# Fitting an antibody to a glutaredoxin

This site on a glutaredoxin from a Planctomycetota bacterium poses a mixed chemical problem. Exposed aromatic rings and a proline share the surface with arginines and acidic side chains, so a binder has to cover greasy groups while accommodating charges of both signs. Here the binder is an antibody Fv. All structures and binding changes come from computation on predicted interfaces, and none is measured.

The target sequence: MRRMSKQQKTPVRMYSIPYCPFCVGAKQMLDELQIQYEDIDISGEPDRRAFTAQILPGHYSAPLILIGDEPIGGYDELRALHGGGELLPRIFEDA

The starting antibody: VH: EVQLVESGGGLVQPGGSLRLSCAASGYTFTSYVMNWVRQAPGKGLEWVGWILTGTGITTYAADFKRRFTFSLDTSKSTAYLQMNSLRAEDTAVYYCAKMSHNGSDDPEEEHVWGQGTLVTVSS VL: DIQMTQSPSSLSASVGDRVTITCSASQDVYQDLNWYQQKPGKAPKVLIYFADYLQSGVPSRFSGSGSGTDFTLTISSLQPEDFATYYCQQDWSYPETFGQGTKVEIK

Binder residues are labelled heavy or light and numbered sequentially along each chain. Each mutant is compared with the working design, the best one so far.

## Around the target's P21 and F22

The first mutant combines heavy G54W and heavy H101W, which are predicted to be very harmful to binding. Beforehand, heavy G54 grazes target Y75 and R79, while heavy H101 rests against target F22. The mutant cannot be placed reliably, so its contacts are unknown. Two tryptophans may simply be too bulky here.

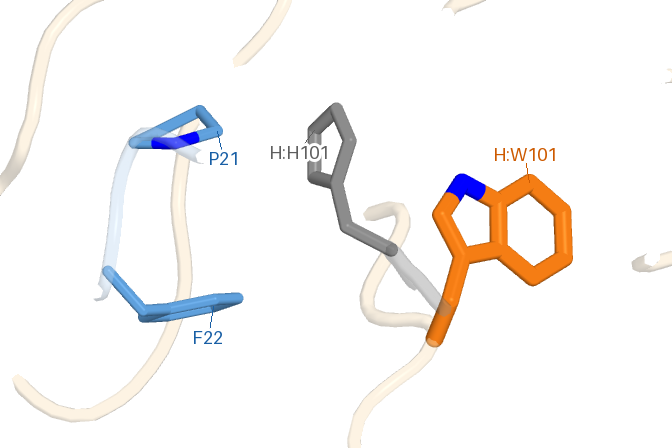
Heavy H101W, laid onto the earlier pose beside target P21 and F22, with the old side chain gray, the new one orange and target residues blue. Only one of the repeated predictions is pictured each time, with dashes for its possible hydrogen bonds; the discussion ignores those that don't recur across predictions.

With heavy E109Y, predicted affinity rises, and the mutation enters the working design. Neither side chain makes a steady target contact at this stage. Elsewhere in CDR-H3, heavy N102 settles against target I17 and C20, and heavy H101 leaves target F22. The benefit may be indirect, through loop shape or the removal of a negative charge.

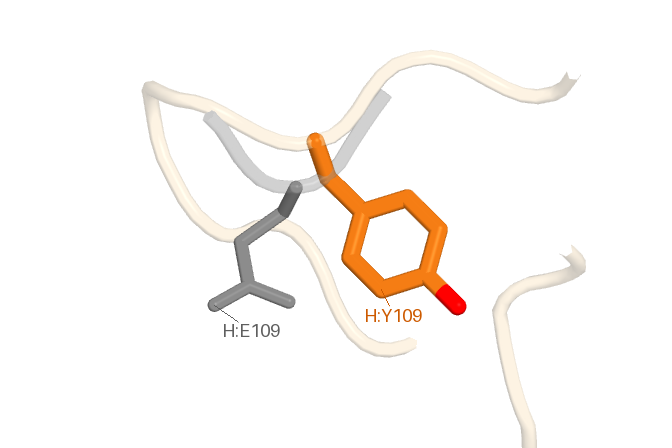
Heavy E109Y, with no target residue close enough to draw.

Heavy L52M with heavy N102M makes modelled binding much weaker. In CDR-H2, methionine keeps leucine's contacts with target F22 and Y75 and adds P21 and G25. In CDR-H3, the other methionine gives up target I17 and C20 and only brushes S61, while heavy H101 loses target P21. Those losses may outweigh the wider reach, though either mutation could be responsible.

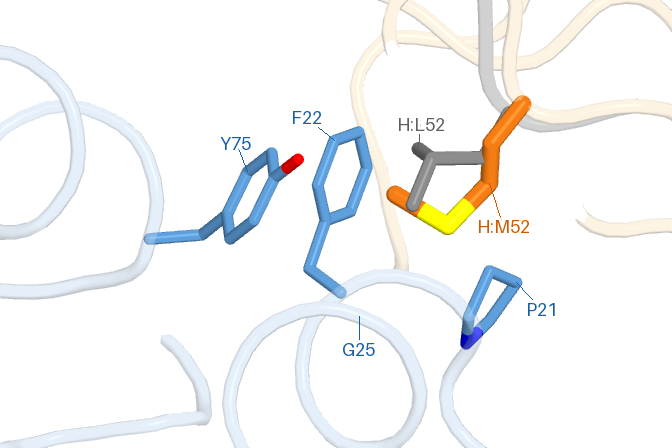
Heavy L52M beside target P21, F22, G25 and Y75.

For binding to the target, heavy W50S is predicted to be harmful. The CDR-H2 tryptophan lies against target P21, whereas serine finds no lasting contact and the antibody adopts a different pose. Aromatic faces pair well with proline rings, so this contact probably helps position the binder.

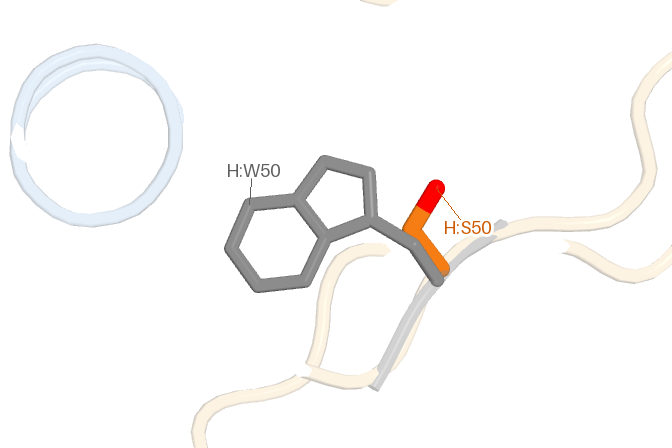
Heavy W50S, with the old binder laid onto the new pose and no target residue close enough to draw.

## The light-chain loops and the rim of the site

With light Y30S and light Y94D, computed affinity falls. Light Y30 in CDR-L1 sits against target S43, but serine merely skims target R48. In CDR-L3, aspartate still touches target Y19 but lacks the tyrosine's hydrogen bond to its backbone. Light Q31 also loses its bond to the target P46 backbone. The shorter side chains seem to leave this edge less well held.

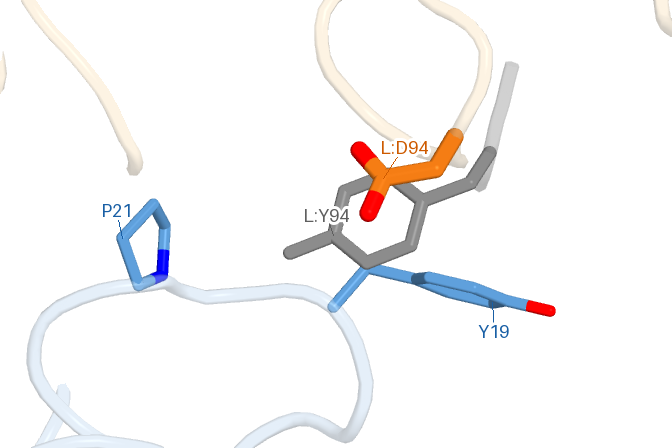
Light Y94D beside target Y19 and P21.

Heavy G54P makes predicted binding weaker. Proline presses against target Y75 and R79, which glycine hardly reaches, and the light chain adds contacts with target G44 and P18. However, heavy L52 comes away from target Y75. Proline restricts the backbone and may distort a CDR-H2 turn that suits glycine, at a cost the added contacts do not repay.

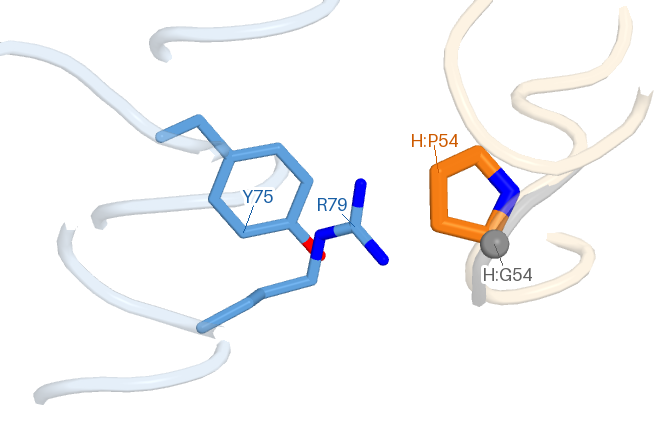
Heavy G54P beside target Y75 and R79.

Together, heavy E108R, light W92L and light Y94K are predicted to benefit binding, and all three join the working design. Heavy E108 has no steady partner, but arginine forms a salt bridge with target D76. Light L92 retains only a trace of tryptophan's contact with target I17 and S43, and light K94 stays against target Y19 without the backbone hydrogen bond.

Around them, heavy S31 gains a hydrogen bond to target D76 and heavy W50 gains one to target Y19, while heavy N102 leaves target I17 and C20 and light S93 loosens from target Y19. Reversing a charge near an acid is an appealing explanation, but no mutant isolates it.

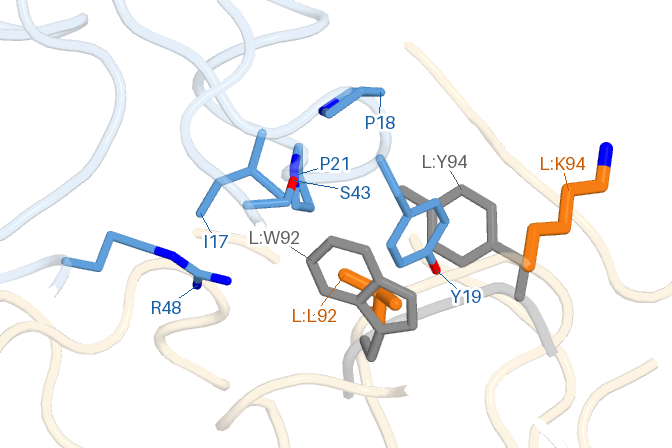
Light W92L and Y94K among target I17, P18, Y19, P21, S43 and R48.

## Around the target's R48, R49 and S61

With heavy S104G and light D32G, expected affinity falls sharply. Heavy S104 has only glancing contacts with target R49 and S61, but light D32 in CDR-L1 forms a salt bridge with target R48. Neither glycine holds on to the target, and heavy S31 loses its bond to target D76. The missing charge pair is the likelier cost, although glycines can also loosen loops.

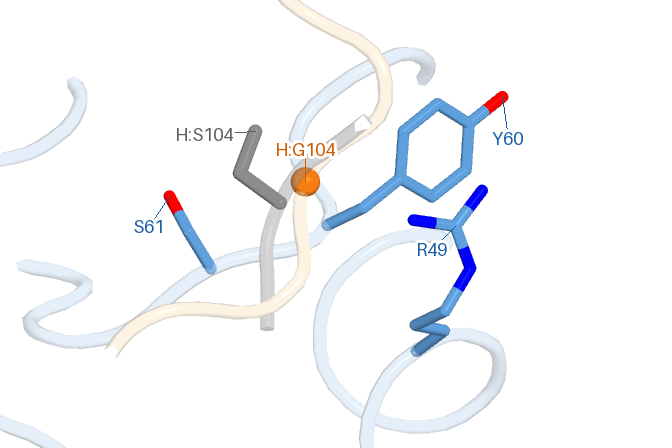
Heavy S104G beside target R49, Y60 and S61.

Combining light D32N, L92F and K94D makes modelled binding much weaker. Asparagine reduces the salt bridge with target R48 to a hydrogen bond. Phenylalanine restores packing against target I17 and S43, and aspartate stays against target Y19, yet heavy W50 loses that tyrosine and heavy S31 loses its bond to target D76. The restored aromatic contact apparently cannot compensate.

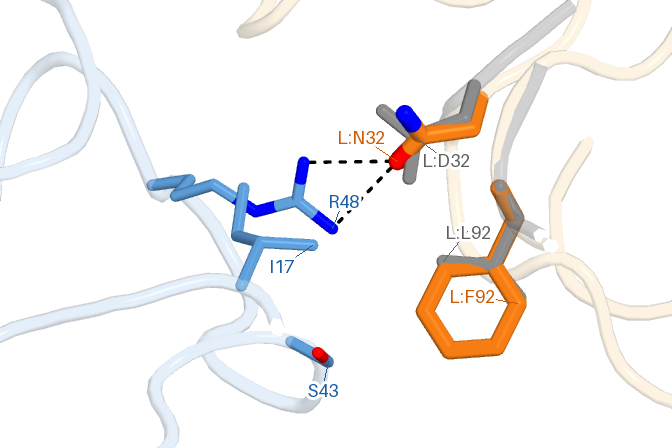
Light L92F and D32N beside target I17, S43 and R48.

Heavy N102K is predicted to harm binding. The asparagine currently rests on target S61, whereas lysine only grazes target I17, Y60 and S61. Heavy H101 shifts from target P21 to F22, and heavy S31 and R108 lose their bonds to target D76. Like the earlier methionine, lysine may be too long to sit here without disturbing CDR-H3.

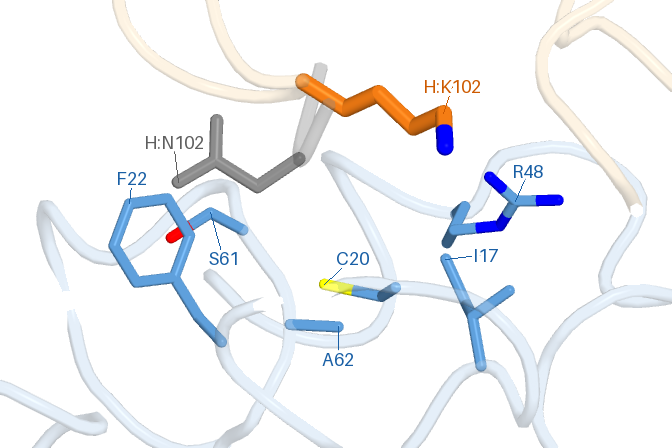
Heavy N102K among target I17, C20, F22, R48, S61 and A62.

## Beside the target's Y75 and Y19

With heavy Y32M and heavy T55S, predicted affinity rises, and both are carried forward. Methionine in CDR-H1 drops tyrosine's faint contact with target F22. In CDR-H2, threonine leans on target Y75, while serine just brushes it and target Q28. Heavy T30 gains contact with target D76 as heavy R108 loses its salt bridge there. These contacts do not explain the improvement.

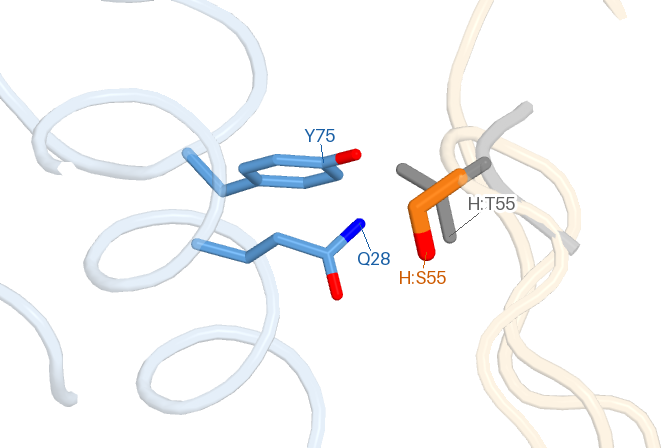
Heavy T55S beside target Q28 and Y75.

Light S93A leaves computed binding about the same, so the working design keeps serine. Both side chains scarcely reach target Y19, suggesting that this CDR-L3 hydroxyl contributes little.

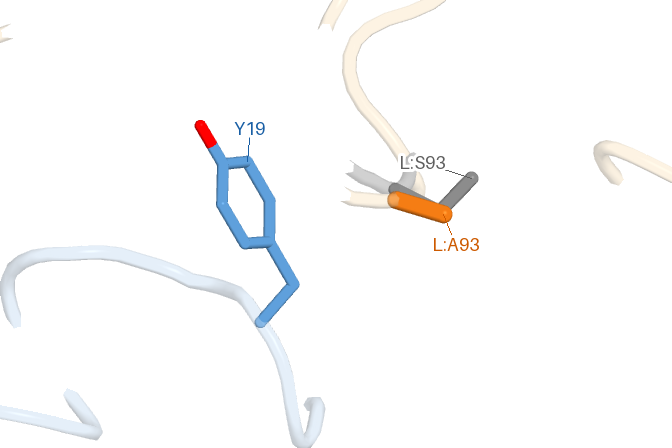
Light S93A beside target Y19.

For binding, light D32N with light E96M is predicted to be very harmful. Again the salt bridge to target R48 becomes a hydrogen bond. Light E96 lies against target Y19 and hydrogen-bonds to it, and methionine does neither. Heavy-chain contacts also shuffle, with heavy R108 regaining target D76. Losing two well-paired carboxylates plausibly dominates, though their shares cannot be separated.

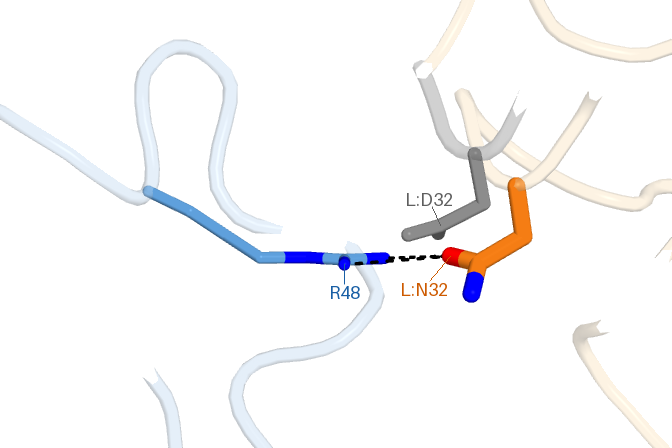
Light D32N beside target R48.

## The face bearing the target's F22 and D76

With heavy V33I, heavy L52Y and light F50L, modelled affinity falls steeply. The larger heavy-chain residues keep the same target partners: P21 and F22 for isoleucine, F22 and Y75 for tyrosine. Light F50 in CDR-L2 spans target R48 and R49, but leucine reaches only R49. Heavy T30 and S31 also lose contacts around target Y75 and D76. Crowding could be the cause, as could the loss of a flat ring against the arginines.

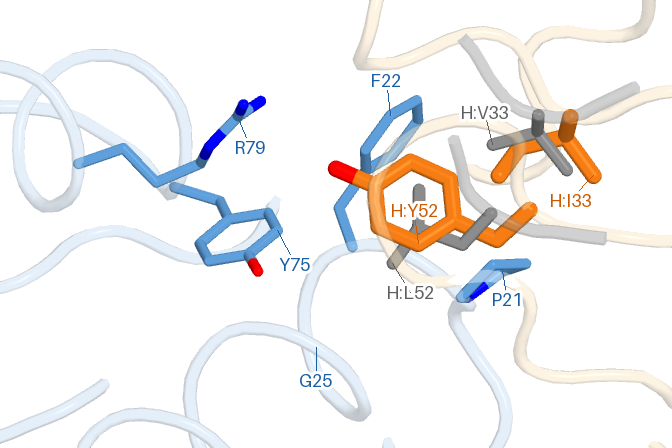
Heavy L52Y and V33I among target P21, F22, G25, Y75 and R79.

Heavy S31H with heavy Y109R makes predicted binding weaker. Heavy S31 touches target Y75 and bonds to target D76 through both backbone and side chain, while histidine only skims target F22 and D76. Heavy Y109 by now contacts target F22 and hydrogen-bonds to D76; arginine keeps the former and makes the latter a salt bridge. That new charge pair may be worth less than the serine's close fit.

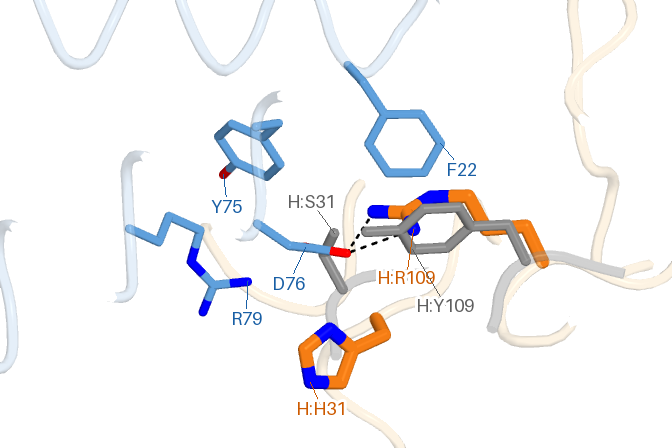
Heavy S31H and Y109R beside target F22, Y75, D76 and R79.

## The whole interface

The best design carries heavy Y32M, T55S, E108R and E109Y with light W92L and Y94K. It is predicted to bind far better than the start, and its interface is modelled with confidence.

Its sequence: VH: EVQLVESGGGLVQPGGSLRLSCAASGYTFTSMVMNWVRQAPGKGLEWVGWILTGSGITTYAADFKRRFTFSLDTSKSTAYLQMNSLRAEDTAVYYCAKMSHNGSDDPRYEHVWGQGTLVTVSS VL: DIQMTQSPSSLSASVGDRVTITCSASQDVYQDLNWYQQKPGKAPKVLIYFADYLQSGVPSRFSGSGSGTDFTLTISSLQPEDFATYYCQQDLSKPETFGQGTKVEIK

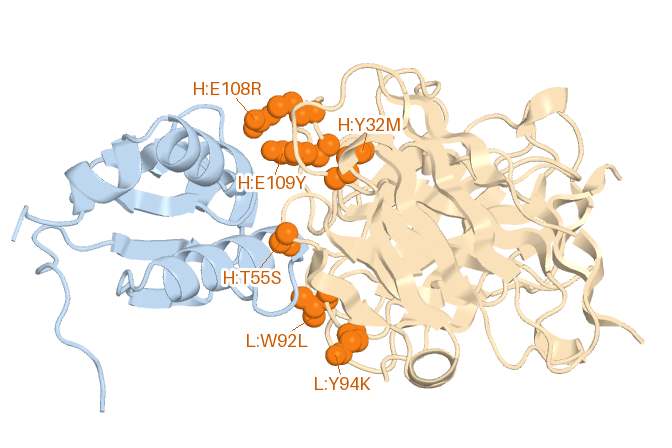
The final complex, with the target pale blue, the binder pale orange and side chains that differ from the start as orange spheres.

The predictions favor a fitted hydrophobic centre, with heavy V33 and L52 covering target P21, F22 and Y75, and the broad ring of heavy W50 against target Y19 and P21. Compact polar residues suit the neighbouring spots: heavy S31 at target D76, and heavy N102 at target I17 and C20. Tyrosine is preferred to glutamate at heavy 109, where it ends up spanning target F22 and D76.

Around that centre, they favor complementary partners. Light D32 and heavy D105 pair with target R48 and R49, the rings of light F50 and Y53 lie along that arginine patch, light E96 bonds to target Y19, and heavy R108 pairs with target E77 in the final model. Every mutant that neutralizes light D32 fares much worse, though always alongside other mutations.

The changes to avoid, by these predictions, are removing paired acids, shrinking heavy W50, lengthening heavy N102, and putting a bulky or rigid residue at heavy G54, even when a replacement offers more contact with the target.